Matching a nanobody to a mixed surface on an HxlR family regulator

A protein surface that mixes charged and nonpolar groups sets a binder two tasks: to shield the nonpolar atoms from water, and to leave every charge either solvated or paired. The site considered here, on an HxlR family transcriptional regulator from the Terrabacteria group, was of this kind. Several arginines and a lysine lay on its helices, strands and loops, along with a nonpolar run of methionine, proline and valine.

Target sequence: MRKEPLCEEIAGEGCGLKKVLNIIGGKWKIMILCVIDNNEVARYGDLRRSVYGITNTMLAQSLKDLETDGLVCRTQYDEMPVRVEYTLTEKAKSLIPILLQLKKWGEENL

Starting nanobody sequence: EVQLVESGGGVVQPGRSLRLSCAASGFTFSLNEFHWVRQAPGKGLEWIGNIDVLSDTYYNPSLKSLVTISRDDSTNTLYLQMNSLRAEDTAIYYCARIDYDDSNYRDYQFTSWGKGTLVTVSS

All structures and binding outcomes were predicted by computation, and none was measured. Residues are numbered sequentially along each chain, not by an antibody scheme.

In the starting model, the nanobody's framework residues Val37, Leu45 and Trp113 gathered around target Met80, while Trp47 lay against target Gln76 and Val82. The binding loop CDR2 met the target helix bearing Ala60 and Lys64, and CDR3 reached the stretch from Arg43 to Arg48. Each round tested one mutation against the best design so far, called the template.

With Tyr100Val, in the first round, the binder was predicted to grip the target worse. The CDR3 tyrosine had rested against target Tyr44, whereas the valine variant could not be placed reliably on the target. A short, branched side chain presumably could not replace the broad contact between two aromatic residues. The starting design remained the template.

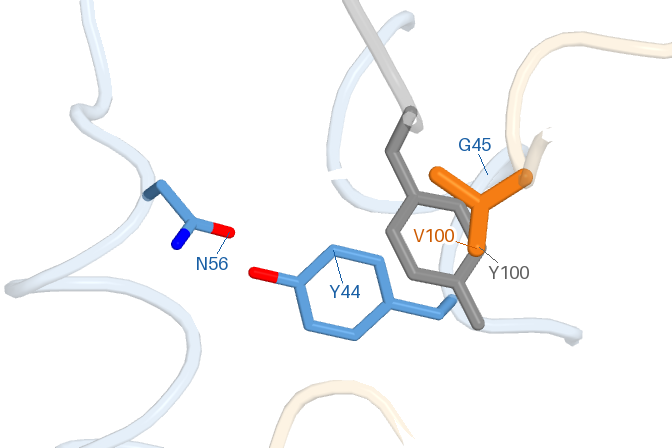
Tyr100Val near target Tyr44, Gly45 and Asn56, with the old side chain in gray, the new one in orange and the target's residues in blue. Dashes in these pictures mark polar contacts in a single prediction; the text goes by what most predictions agree on, which may be fewer bonds.

The Leu54Ile variant's predicted affinity rose above the template's. In CDR2, leucine had touched target Ala60 and Gln61. Isoleucine kept both and added Thr57 and Lys64, while binder Val53 gained a contact with target Asn56 and binder Trp113 lost its contact with Met80. The two isomers differ in where they branch, so the gain probably reflected a better fit along the helix. This variant became the template.

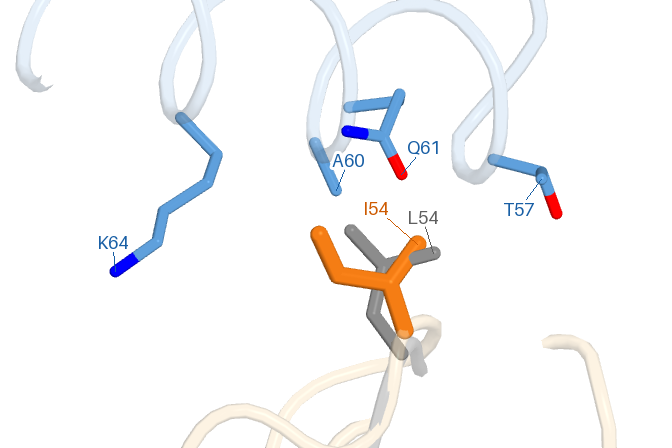
Leu54Ile beside target Thr57, Ala60, Gln61 and Lys64.

Carrying Ile54Arg, the binder was expected to attach far less firmly. Isoleucine had fitted along the helix from Thr57 to Lys64, but arginine yielded no dependable bound arrangement. A long, positive side chain was probably ill suited to a close nonpolar contact beside target Lys64. Isoleucine was retained.

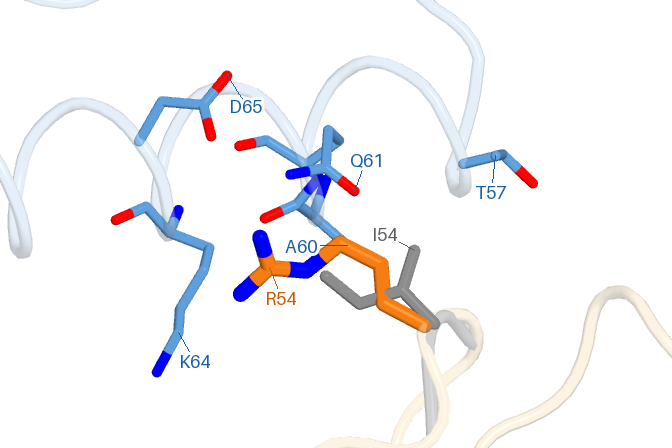
Ile54Arg laid onto the template's pose, with target Thr57, Ala60, Gln61, Lys64 and Asp65.

Tyr108Asp registered a predicted gain in affinity. This CDR3 tyrosine had leaned on target Arg43 and Arg83, whereas aspartate only grazed Pro81, so direct contacts did not explain the improvement. A negative charge may have suited the neighborhood of those arginines, although it formed no salt bridge in the model. The mutation joined Leu54Ile in the template.

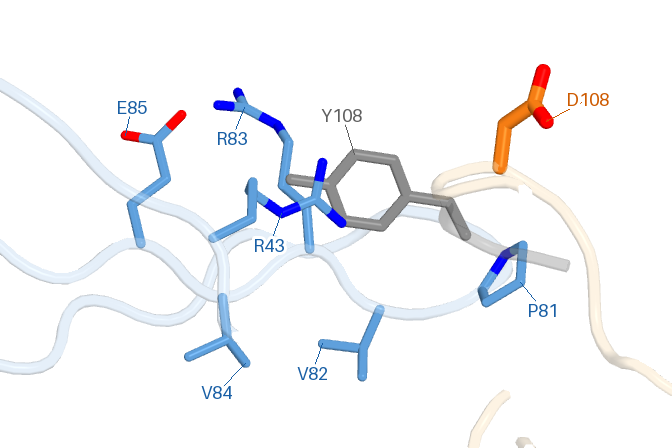
Tyr108Asp with target Arg43 and the stretch from Pro81 to Glu85.

Following Asp108Ile, the binder was computed to bind far more weakly. Aspartate had made only a glancing contact with target Pro81, yet with isoleucine the complex could not be modelled with confidence. Both aspartate and tyrosine carry a polar group, so this position may have been a poor place for a purely nonpolar, branched side chain. Asp108 stayed.

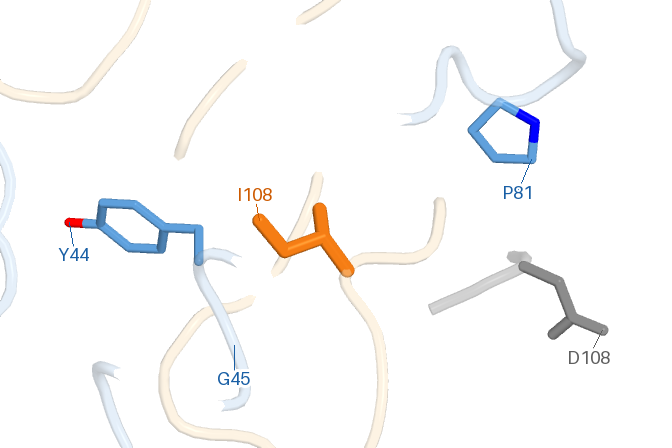
Asp108Ile superimposed on the template's pose, with target Tyr44, Gly45 and Pro81.

The Tyr59Ile variant was predicted to associate about as readily as the template. The CDR2 tyrosine had just brushed Gln76, on a target strand, and isoleucine made no consistent contact. The ring apparently contributed little, and the template was left unchanged.

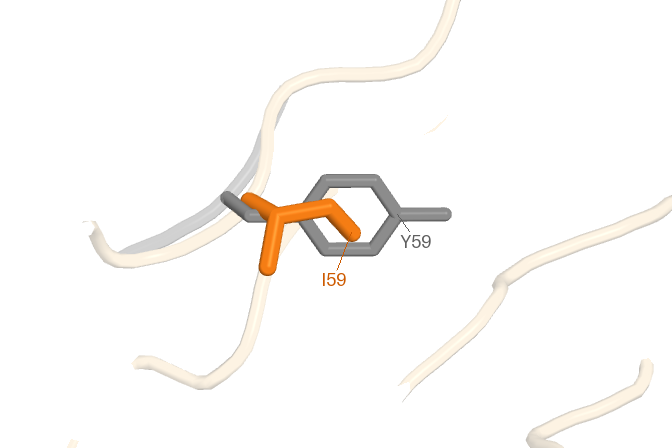
Tyr59Ile, with no target residue close enough to be drawn.

With Asp52Asn, the binder's modelled grip improved. This CDR2 residue lightly touched target Ala60 both before and after, and a hydrogen bond from the backbone of binder Leu31 to target Asn56 disappeared. The contacts therefore did not account for the gain. Asparagine keeps roughly the shape of aspartate without its charge, and may have been less costly to withdraw from water. The mutation was carried forward, giving the template Asp52Asn/Leu54Ile/Tyr108Asp.

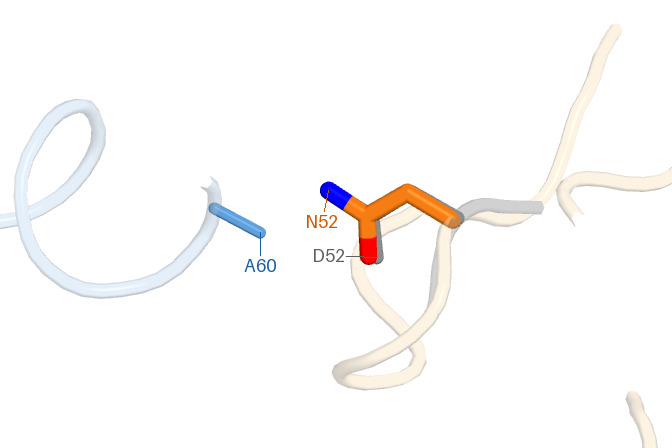
Asp52Asn beside target Ala60.

The Phe110Met variant's computed affinity stayed about level with the template's. In CDR3, phenylalanine had pressed against target Met80 and Pro81, which methionine only skimmed. A looser nonpolar contact seemed sufficient here, perhaps because the framework also covered Met80. Phe110 was kept.

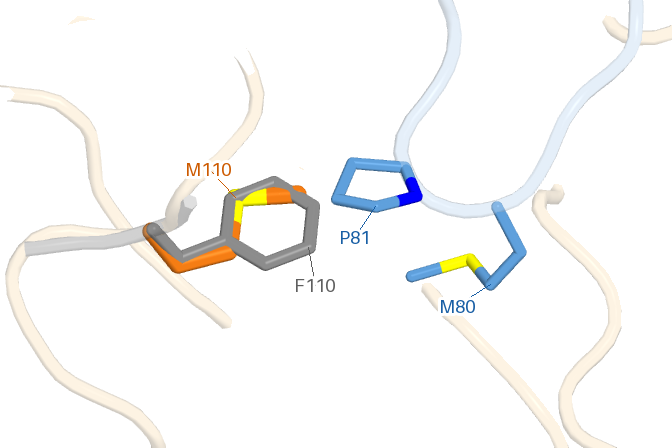
Phe110Met beside target Met80 and Pro81.

Carrying Tyr59Leu, the binder was expected to attach with about equal firmness. In the current template, the backbone of Tyr59 formed a hydrogen bond to target Gln76, while leucine had no persistent contact with the target. Together with the isoleucine result, this suggested that neither the ring nor that bond mattered much. The mutation was not adopted.

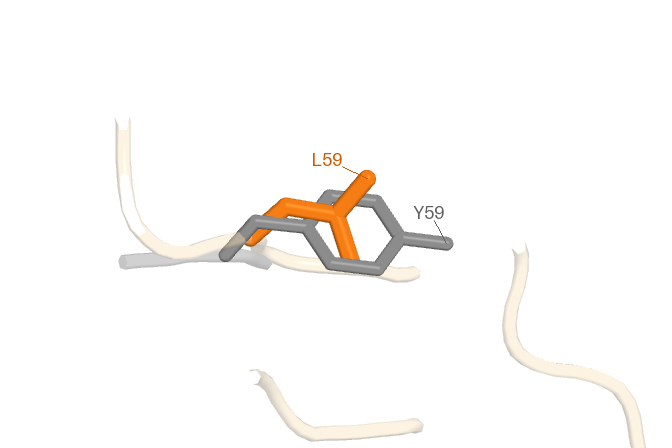
Tyr59Leu, with no target residue near enough to appear.

Asp107Thr registered essentially no change in predicted affinity. The CDR3 aspartate had lain against target Arg43 and hydrogen-bonded to it through its own backbone, but it also sat near the like charge of target Asp46. Threonine made only slight contact with Arg43. Relief of repulsion may have offset the lost interactions. The template kept Asp107.

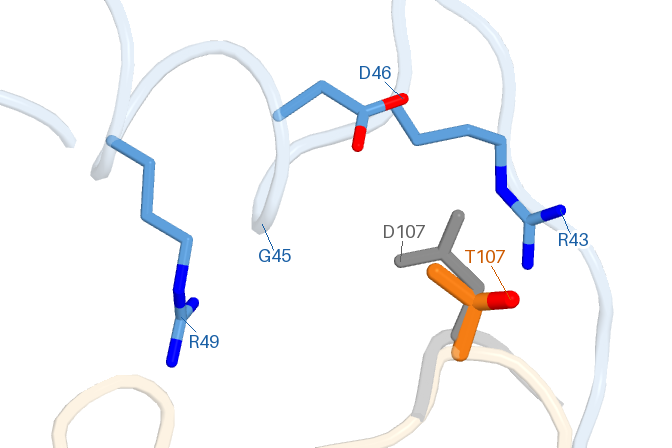
Asp107Thr among target Arg43, Gly45, Asp46 and Arg49.

Following His35Thr, predicted binding was far weaker. This CDR1 histidine had scarcely reached target Val82, yet the threonine variant had no reliable placement on the target. So slight a contact could not explain so large a loss. Histidine may instead have supported the nanobody's own binding loops, as residues at this position often do. It was retained.

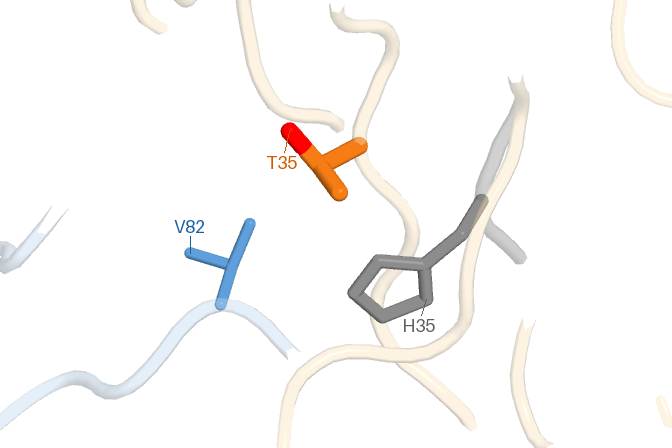
His35Thr near target Val82.

The Gln109Leu variant associated, by prediction, about as readily as the template. Glutamine and leucine alike only grazed target Pro81. This CDR3 position probably lay too far toward the edge of the interface for a nonpolar side chain to bury useful surface, and the template stood.

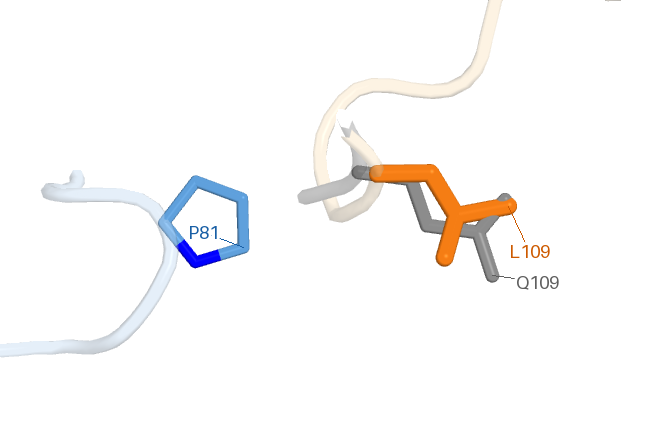
Gln109Leu near target Pro81.

With Asp101Asn, the binder was modelled as gripping the target worse. The CDR3 aspartate had formed a salt bridge with target Arg48 and a hydrogen bond with Asn56, whereas asparagine offered only a hydrogen bond to Arg48. The same exchange had helped at position 52, but here the charge had a positive partner, which probably made it worth having. Asp101 remained.

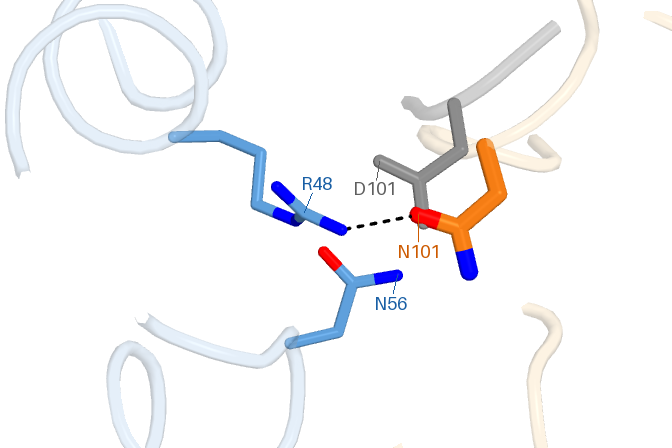
Asp101Asn with target Arg48 and Asn56.

The Asp56Leu variant's predicted affinity stayed close to the template's. In CDR2, leucine preserved the aspartate's close contact with target Lys64 but gave up the salt bridge, and binder Ile54 also lost touch with that lysine. The ion pair may have been worth little in competition with water, or leucine may have compensated along the lysine's hydrocarbon stem. The mutation was not carried forward.

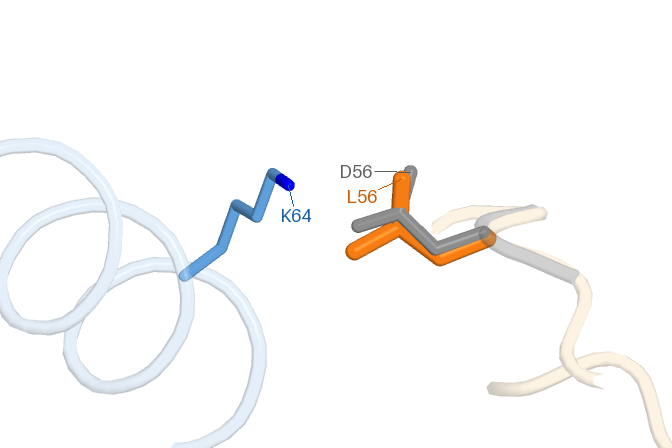
Asp56Leu beside target Lys64.

Carrying His35Trp, the binder was expected to attach less firmly. Where histidine had only brushed target Val82, tryptophan settled against both Val82 and Gln76. However, binder Tyr59 lost its backbone hydrogen bond to Gln76, and Phe110 parted from target Pro81. Similar losses had been tolerated in other rounds, so the bulky ring may have disturbed the fit more widely. With a smaller and a larger replacement both unfavorable, histidine appeared to suit the available space, and it stayed.

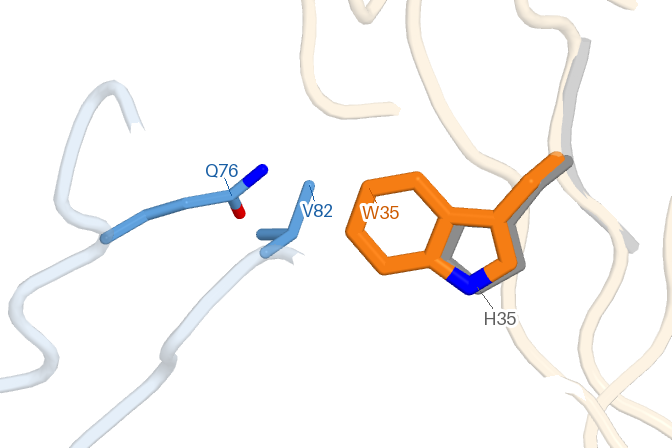
His35Trp with target Gln76 and Val82.

Tyr105Ser registered as roughly neutral for predicted affinity. The CDR3 tyrosine had covered target Gly45, whereas serine just reached Arg49. Nearby, binder Asp107 gained salt bridges to target Arg43 and Arg49 and a hydrogen bond to the backbone of Gly45, while Ile54 lost its contact with target Lys64. The new polar interactions may have balanced the lost packing. The template was unchanged.

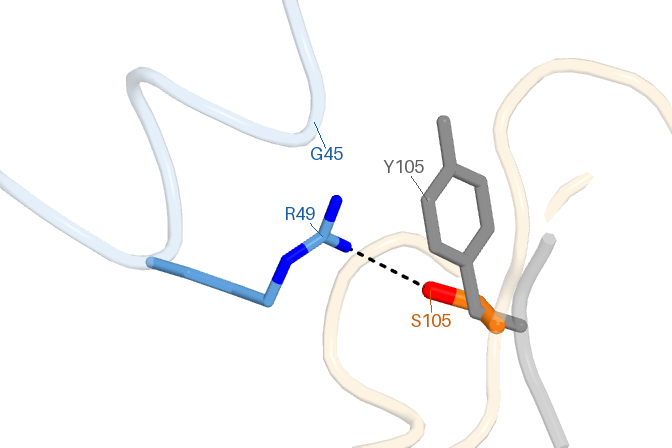
Tyr105Ser near target Gly45 and Arg49.

The best design of the series was thus Asp52Asn/Leu54Ile/Tyr108Asp. It ranked far above the starting nanobody in predicted binding, and its interface was modelled with confidence.

Final nanobody sequence: EVQLVESGGGVVQPGRSLRLSCAASGFTFSLNEFHWVRQAPGKGLEWIGNINVISDTYYNPSLKSLVTISRDDSTNTLYLQMNSLRAEDTAIYYCARIDYDDSNYRDDQFTSWGKGTLVTVSS

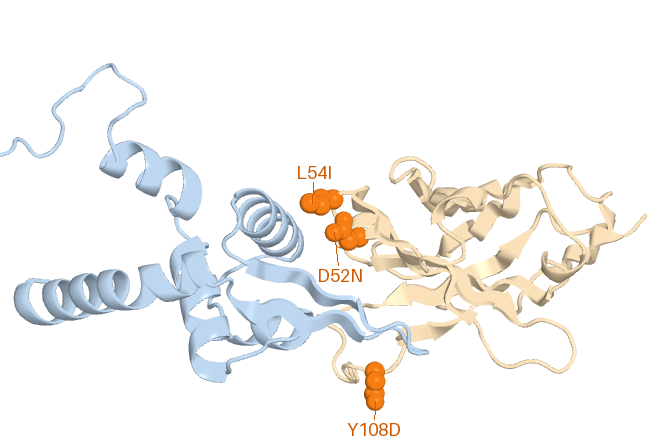
The whole final complex, with the target in pale blue, the binder in pale orange and the side chains that differ from the start as orange spheres.

Against this target, the predictions favored a compact nonpolar side chain at binder position 54, with isoleucine fitting the helix from Thr57 to Lys64 best among those tried. They also favored an aromatic ring at 100 against target Tyr44 and a negative charge at 101 facing target Arg48. Histidine at 35, neutral asparagine at 52 and aspartate at 108 were preferred despite little direct contact. In the final model, binder Val37, Leu45, Trp47 and Phe110 provided nonpolar cover for the target loop from Met80 to Val82, although only Phe110 was varied.

The substitutions tried at binder positions 56, 59, 105, 107, 109 and 110 made little predicted difference. The changes to avoid were, most strongly, arginine at 54, isoleucine at 108 and threonine at 35, followed by valine at 100, asparagine at 101 and tryptophan at 35.